# Fitting a minibinder to an enoyl-CoA hydratase/isomerase family protein

A site that mixes oily side chains, exposed backbone and charges of both signs poses a chemical problem: a binder must cover the nonpolar surface without stranding the polar groups. Here the target was an enoyl-CoA hydratase/isomerase family protein from Bacillaceae, and the binder was a 64-residue, three-helix miniprotein. All structures, and all verdicts on binding, came from computation rather than measurement.

Target sequence: MGETITYHLNAGGYGEIRLNRPEKRNAISLQMAKELKNALNYFRVQEIKFLLITANGEKIFCAGGDLNDLHGQLSKEEAFNRLVPMKEVLWEIVNFPVPVICLLIGDAYGGGCELATACDLRIASRETKFGFIQAKLGIVPGWGGGALLYEKVHPDFAFQWIIEGKVYDAKTLERKGWIHRVAEKSAILDEEQLLKPYMQRSRQQMKLIKKQYIKNLLQKPILASMTEEVKNSASLWDSPEHISAVEKFLARPS

Starting binder: MSDKEFDDLLKFLEELAKDADDDDDDDDDDDDIQYIFAQYFISYYSSRGYSPEEIKELAESLIN

Structure prediction before any mutation:
Amino acid sequence: MGETITYHLNAGGYGEIRLNRPEKRNAISLQMAKELKNALNYFRVQEIKFLLITANGEKIFCAGGDLNDLHGQLSKEEAFNRLVPMKEVLWEIVNFPVPVICLLIGDAYGGGCELATACDLRIASRETKFGFIQAKLGIVPGWGGGALLYEKVHPDFAFQWIIEGKVYDAKTLERKGWIHRVAEKSAILDEEQLLKPYMQRSRQQMKLIKKQYIKNLLQKPILASMTEEVKNSASLWDSPEHISAVEKFLARPS
Amino acid sequence: MSDKEFDDLLKFLEELAKDADDDDDDDDDDDDIQYIFAQYFISYYSSRGYSPEEIKELAESLIN
């Protein structure tokens, strides 16, 4: 049995977590969510300066949730409970005691964007694309990443992005403040040089800076907003808009 | 349905969407986006009691 998440302590003084289902476009199953929690708990007790979250594979960082866990006859309550583990993962990332850097080596969609948004900083390869595409499916973000987006970029842009579900390139999202650095592929392969500005800080500096950032972020009831988002997403599962959207993918233009 | 049945349906839908996608294509026809929509299609109908075979038949009828 292969691990769906791999992680190790890097000699540069940081933890590294990798999504490891590239054959499934790194779609996140319930097992993967559990492994993510285990990795976060492991690093919470390590003396690291920061945590890096990235992915194995070259094309895609994360395509969102693995809906294999949501198939079958499920009540709205059961569907909600199946989504909650990733809300908890996102919340643990937000409250992680040192900065969390997302290295977007590939594209992210839906829940993949929600996971990246929960991280404190996003570094992307130049050729990557990202979309909060949930609206195109007739639903809304389902892990709490939409609630977080309003706090991570200009709220009018977050509103526009969630409503439209548009796919943007890395350079555009750098201008919008969602991507903090765009790097060439060759630079991504040299993690030590890429991450040098963060490795040059002390662990105590990083802890104090993250603590202040968390205090600022949590002046609003973010956890409650994230919980409400999961409920709202589950409530749209039976909607005519959701069924129309999923069928339209296969239907010929009318 | 089993994990294998879900994966087999997913591959079937991805191939079916490729056969239907011969028009003025744009980036929304990306294989990764097709994968995402196929997952939602299966999950939606499976949650309403459709068997894997019924889901295949429904998908084929929508393409025509």
């Amino acid at each position: 049995m292969g691990e769906t998440i791999t992680y190790h302590l890097n000699a540069g003084g940081y933890g590294e977590i990798r999504l490891n289902r590239p054959e499934k476009r790194n779609a996140i199953s319930l097992q993967m969510a559990k492994e993510l929690k285990n990795a976060l708990n492991y690093f919470r007790v390590q003396e690291i300066k920061f945590l890096l979250i990235t992915a194995n594979g070259e094309k895609i960082f994360c395509a969102g949730g693995d809906l294999n866990d949501l198939h079958g006859q499920l009540s709205k309550e059961e569907a909600f409970n199946r989504l909650v583990p990733m809300k908890e993962v996102l919340w643990e990332i937000v409250n992680f005691p040192v900065p969390v850097i997302c290295l977007l080596i590939g594209d992210a969609y839906g829940g993949g964007c929600e996971l990246a948004t929960a991280c404190d900083l996003r570094i992307a390869s130049r050729e990557t694309k990202f979309g909060f595409i949930q609206a195109k499916l007739g639903i809304v973000p389902g892990w709490g990443g939409g609630a977080l987006l309003y706090e991570k970029v200009h709220p009018d842009f977050a509103f526009q992005w969630i409503i439209e579900g548009k796919v943007y390139d890395a350079k555009t999202l750098e201008r919008k403040g969602w991507i903090h650095r765009v790097a060439e592929k060759s630079a991504i392969l040299d993690e030590e040089q890429l991450l040098k500005p963060y490795m040059q800080r002390s662990r105590q500096q990083m802890k104090l800076i993250k603590k202040q950032y968390i205090k600022n972020l949590l002046q609003k009831p973010i956890l409650a907003s994230m919980t409400e988002e999961v409920k709202n997403s589950a409530s749209l599962w039976d909607s005519p808009e959701h069924i129309s959207a999923v069928e339209k993918f296969l239907a010929r233009p009318s | 349905m089993s994990d294998k049945e879900f994966d087999d349906l997913l591959k079937f839908l991805e191939e079916l969407a490729k056969d239907a996608d011969d028009d003025d294509d744009d980036d929304d026809d990306d294989d990764d986006i097709q994968y995402i929509f196929a997952q939602y299609f299966i999950s939606y109908y499976s949650s309403r009691g459709y068997s894997p075979e019924e889901i295949k038949e429904l998908a084929e009828s929508l393409i025509n």

Each mutant was built from and compared with the reference, the best design up to that point. Substitutions always refer to the binder.

## 1. D32S+I33T+I36V

In helix 2, D32 formed salt bridges with target R25 and K59, I33 lay against target Y109, and I36 touched target A63, Y109 and I133. The mutant was predicted to lose affinity.

S32 kept only the Y109 contact, T33 shifted to I133, and V36 no longer reached Y109. Lost charge pairing and thinner nonpolar packing may both have contributed.

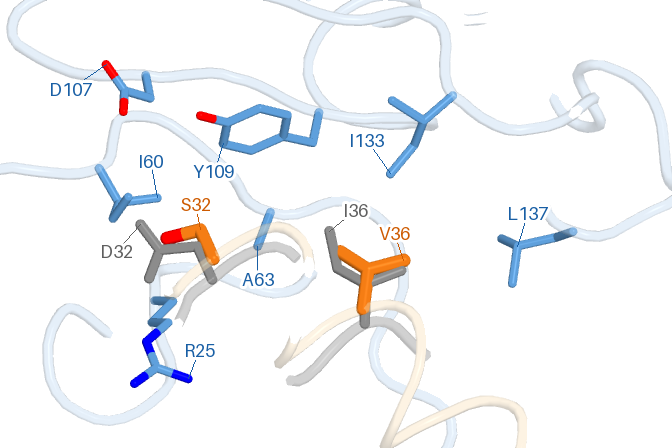
D32S and I36V near target R25, A63, Y109 and I133, with old side chains gray, new ones orange and target residues blue. These views use one predicted model apiece and draw its polar contacts as dashes; the text counts only contacts that most of the models share.

## 2. D31E+I33D+Y35M

D31 grazed target R25, I33 rested on target Y109, and Y35 lay along R25 while hydrogen-bonding to the backbone of target K24. Per the model, these substitutions probably lowered affinity.

The binder shifted, and D33 paired with target K136, but neither E31 nor M35 found a lasting partner. Helix 1 also lost contacts with target L67, N68 and H71. One salt bridge at position 33 apparently could not offset the missing packing.

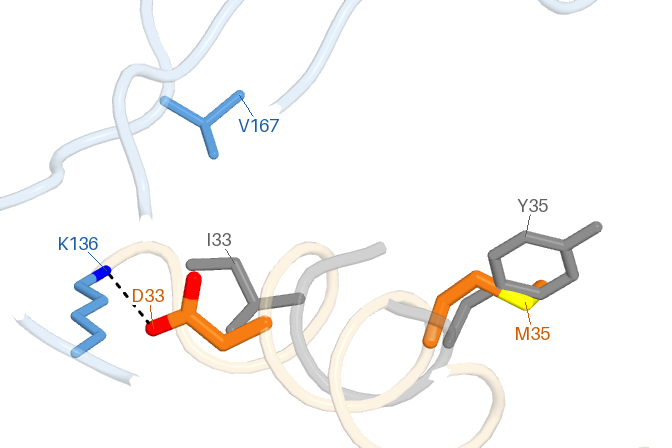
I33D and Y35M with target K136 and V167, the old binder overlaid on the new pose.

## 3. D3K+D28E+S47N

D3, in helix 1, hydrogen-bonded to target N68. In helix 2, D28 paired with target K136, and S47 only brushed the target's G72–L74 loop and W237. According to the structural model, the substitutions increased binding, and this mutant became the reference.

K3 stayed against N68 and added a salt bridge to target D69. The longer amide of N47 hydrogen-bonded to the backbone of target G72 and Q73. E28 lost the K136 salt bridge, so the gain plausibly came from the other two positions.

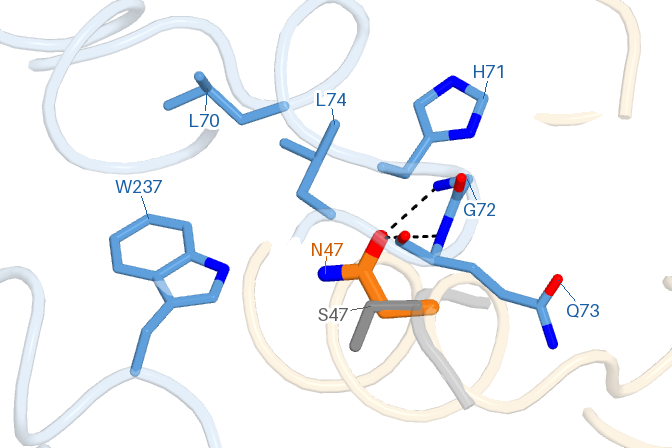
S47N beside target H71, G72 and Q73.

## 4. D23Q+E28W

The loop residue D23 had no stable target partner, and E28 made only glancing contact with target K136. As a variant of the reference, this mutant was expected to bind about equally well, and it was not kept.

Q23 reached target R252 and P253, while W28 lay against target K248 and F249. The extra contacts seemed to add little, perhaps because they remained exposed to water.

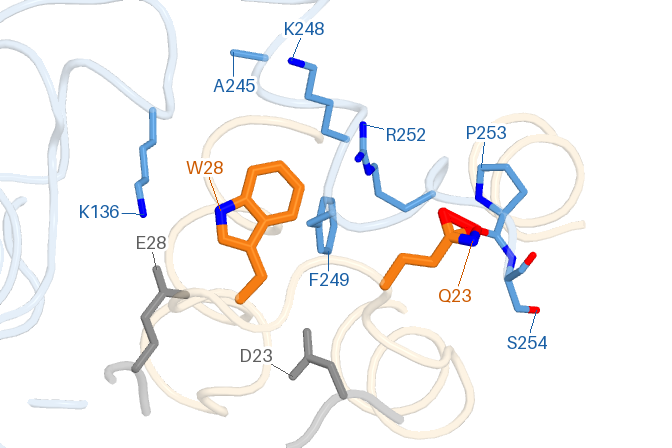
E28W and D23Q near target K248, F249, R252 and P253, the old binder overlaid on the new pose.

## 5. F37Q+Y44A+Y45D

These aromatics lined helix 2. F37 touched target K136, L137 and F249, Y44 touched target D238, H242 and I243, and Y45 covered I243 while hydrogen-bonding to target E247. The mutant was predicted to lose a great deal of affinity.

No reliable binding arrangement emerged, so new contacts could not be assigned. Removing these rings probably stripped away much of the hydrophobic interface, and D45 may have been repelled by E247.

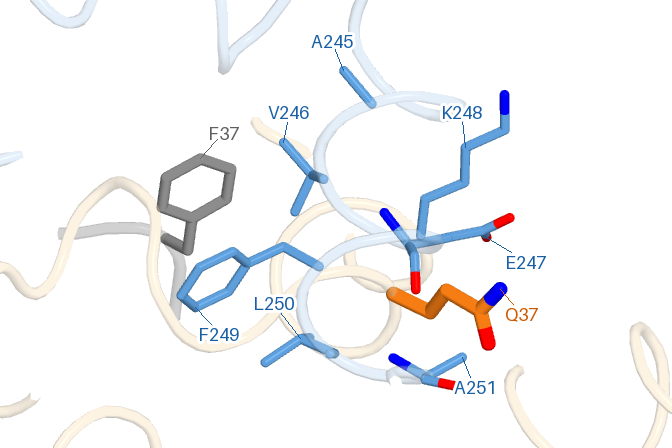
F37Q near target V246, F249 and L250, the mutant overlaid on the earlier design's pose.

## 6. D29E+D30E

Neither aspartate, both early in helix 2, held a persistent target contact in the reference. Per the model, the pair of substitutions probably boosted affinity, and both were carried forward.

E29 formed a salt bridge with target K129 and touched target Y109 and V167, while E30 paired with target R252. Neighboring E28 now engaged target K59. An extra methylene likely let the same charges reach their partners, and glutamate also suits a helix better than aspartate.

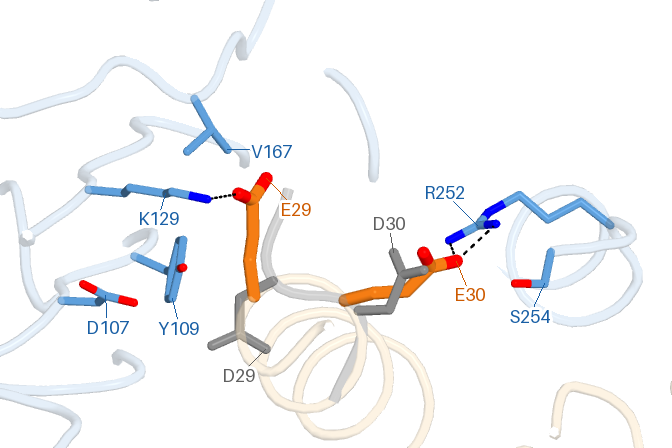
D29E and D30E with target Y109, K129, V167 and R252.

## 7. D32T+Q34K+Y40H

D32 paired with target R25 but sat near the like-charged target D107. Q34 touched target F249, and Y40 nestled among target L67, L137, I139 and H242. According to the structural model, binding was essentially unaffected, so the reference stood.

T32 hydrogen-bonded to R25, K34 still touched F249, and H40 retained much of the packing while hydrogen-bonding to H242. Each replacement seemed to do much of its predecessor's job.

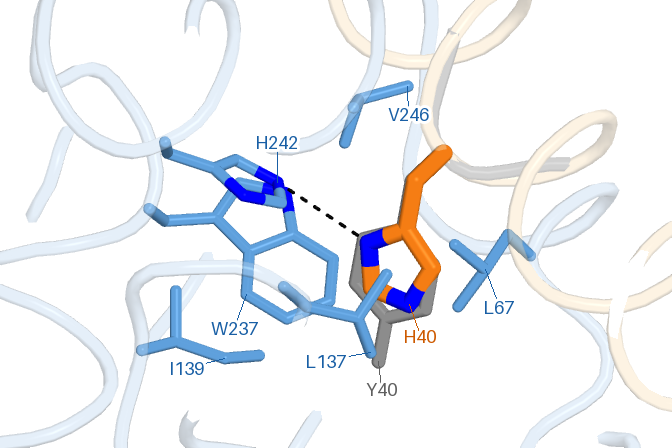
Y40H among target L67, L137, W237, H242 and V246.

## 8. S46A+R48K

Late in helix 2, S46 hydrogen-bonded to target H71, and R48 held target D238 through a salt bridge and a hydrogen bond to its backbone. The mutant was modelled as an equally effective binder and was set aside.

A46 still touched H71, and K48 preserved the salt bridge. The lost hydrogen bonds were probably worth little, as often happens where water competes for them.

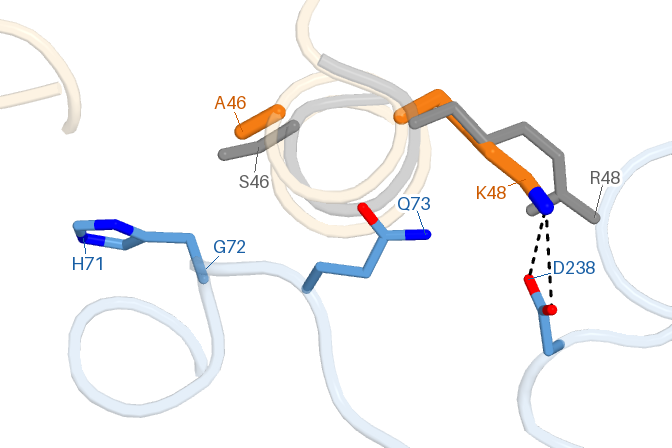
S46A and R48K beside target H71 and D238.

## 9. D21S+E28H

The loop residue D21 touched target S254, and E28 formed a salt bridge with target K59. This variant was predicted to keep roughly the affinity of the reference, which remained in place.

S21 had no consistent partner, while H28 stayed against K59 and hydrogen-bonded to target D107. The S254 contact appeared dispensable, and the new hydrogen bond may have compensated for the salt bridge.

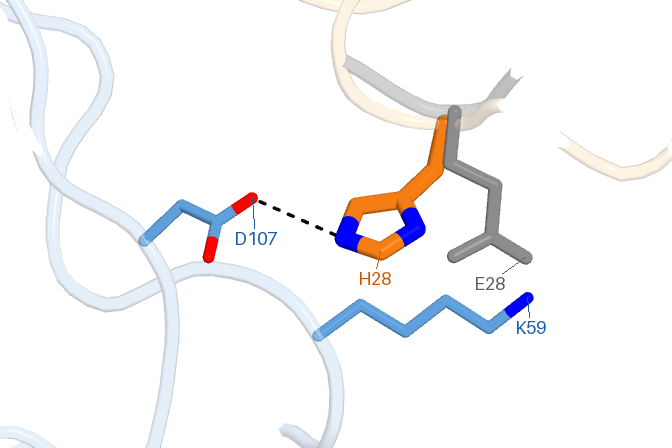
E28H with target K59 and D107.

## 10. K3E+E28D+S43A

K3 paired with target D69 and E28 with target K59. S43 touched target L67 and hydrogen-bonded to the backbone of target L70. Per the model, the combination probably lowered affinity.

D28 kept its salt bridge, and A43 touched L67 and target W237. E3 paired with target K24 instead of D69, and binder D7 lost its hydrogen bond to target N68. Charge reversal near D69 was a plausible cause, though it was not tested alone.

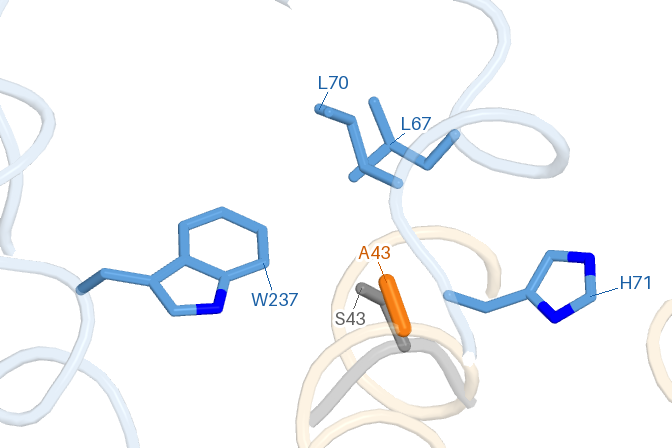
S43A near target L67, L70 and W237.

## 11. Y40I+Y45R+I63F

Y40 sat among target L67, L137, I139 and H242, and Y45 contacted target I243 and E247. I63, in helix 3, skimmed target L250. According to the structural model, binding decreased sharply.

I40 retained much of the packing, R45 formed a salt bridge with E247 but left I243, and F63 settled on L250. These contacts did not explain so large a drop. Since histidine had been tolerated at position 40, flat rings may fit this region better than branched or flexible chains.

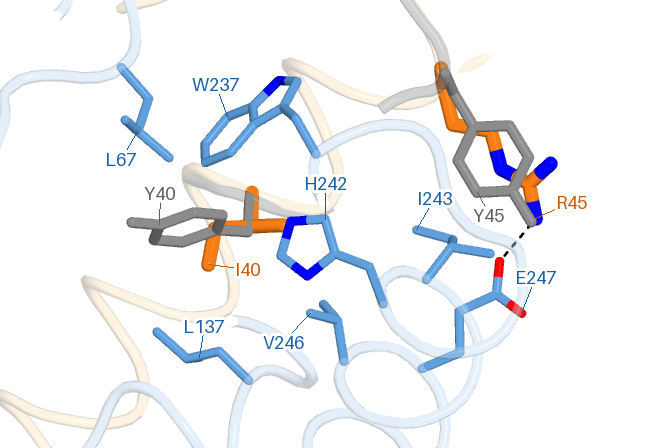
Y40I and Y45R near target L67, L137, H242, I243 and E247.

## 12. D21S+Q39R

D21 touched target S254, while Q39, midway along helix 2, hydrogen-bonded to the backbone of target G65 and L67. The mutant was computed to be a much weaker binder than the reference.

S21 again lacked a partner. R39 traded the backbone bonds for a salt bridge with target D66, and polar contacts with target N68, D69 and H71 disappeared. Because D21S had been tolerated in mutant 9, Q39R was the likely cause: arginine apparently could not reproduce the amide's fit against this backbone.

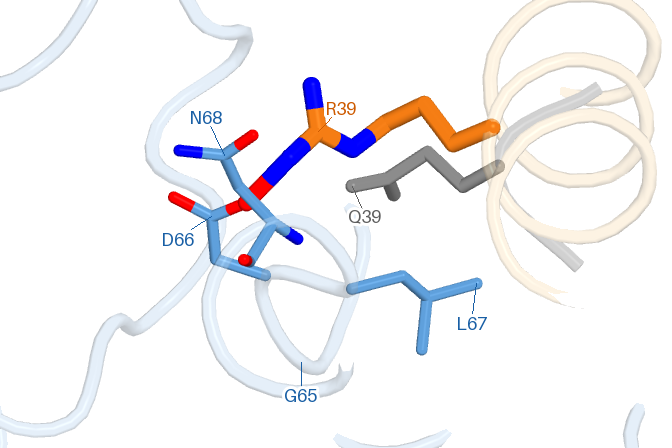
Q39R beside target G65, D66, L67 and N68.

## 13. F6Y+Q39G+L62G

F6, in helix 1, covered target L67, N68 and H71. Q39 bonded to the backbone of target G65 and L67, and L62, in helix 3, touched target E247 and A251. This variant was predicted to suffer a large loss of affinity.

Y6 lost H71, G39 scarcely reached L67, G62 lost its contacts, and binder K3 left target N68 and D69. The result again suggested a need for glutamine at 39, although the glycines could also have destabilized their helices.

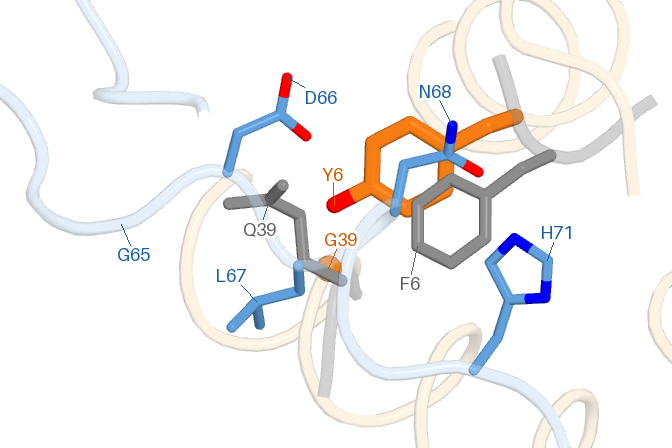
F6Y and Q39G near target G65, L67, N68 and H71.

## 14. I33L+Y35W+S43A

I33 lay against target Y109, I133 and F249, Y35 rested on target R25, and S43 contacted target L67 and the backbone of L70. Per the model, these substitutions probably boosted affinity, and the mutant became the reference.

L33 kept the same partners, W35 spread across target K24, R25 and A27, and A43 still touched L67. The broader indole ring plausibly buried more surface, while leucine and alanine favor helices. No substitution could be credited alone, and S43A had also appeared in the less favorable mutant 10.

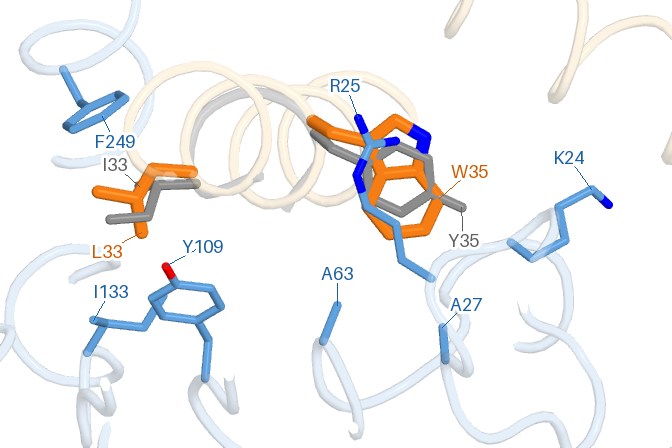
I33L and Y35W with target K24, R25, A27, Y109, I133 and F249.

## 15. E28Q+L33Y

E28 paired with target K59, and L33 sat among target Y109, I133 and F249. According to the structural model, the substitutions decreased binding, and they were dropped.

Q28 lost the salt bridge. Y33 kept Y109 but left I133 and F249 for target V167 and a hydrogen bond to target K136. As position 28 had tolerated other uncharged residues, a poor fit of tyrosine at 33 seemed the likelier explanation.

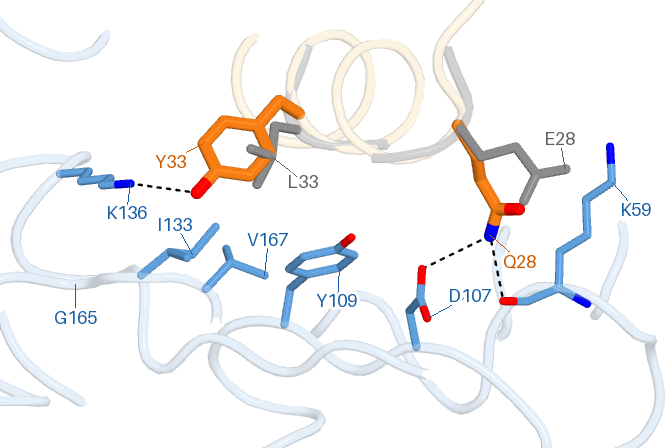
L33Y and E28Q near target K59, Y109, I133, K136 and V167.

## What the predictions favored

Mutant 14 was the best design overall and was predicted to bind far better than the start, with a confidently modelled interface. It carried D3K+D28E+D29E+D30E+I33L+Y35W+S43A+S47N.

Final binder: MSKKEFDDLLKFLEELAKDADDDDDDDEEEDDLQWIFAQYFIAYYSNRGYSPEEIKELAESLIN

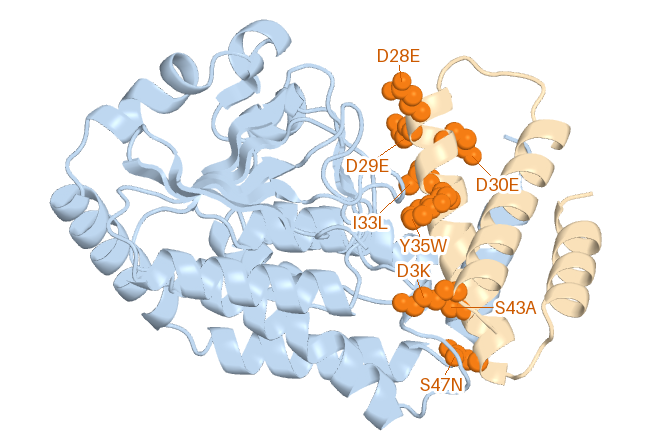
The final complex, with the target pale blue, the binder pale orange and side chains that differ from the start shown as orange spheres.

Helix 2 carried most of the interface. The predictions favored aromatics at binder positions 37, 40, 41, 44 and 45, facing target L67, L137, I243, V246, F249 and L250, although F41 was never varied. They also favored leucine or isoleucine at 33 and isoleucine at 36 against target Y109 and I133, and a broad ring at 35 over target K24 and R25.

Among polar groups, the favored designs kept Q39 against the backbone of target G65 and L67, with N47 reaching that of G72 and Q73. Around the edge, they placed lysine at 3 for target D69 and glutamates at 29 and 30 for target K129 and R252. Binder positions 21, 23, 28, 46 and 48 appeared more forgiving.

Since substitutions came in groups, these preferences remained inferences. The predictions argued most against replacing Q39, removing the aromatic rings of helix 2, putting polar side chains at 33, or giving up close packing and backbone hydrogen bonds for a salt bridge.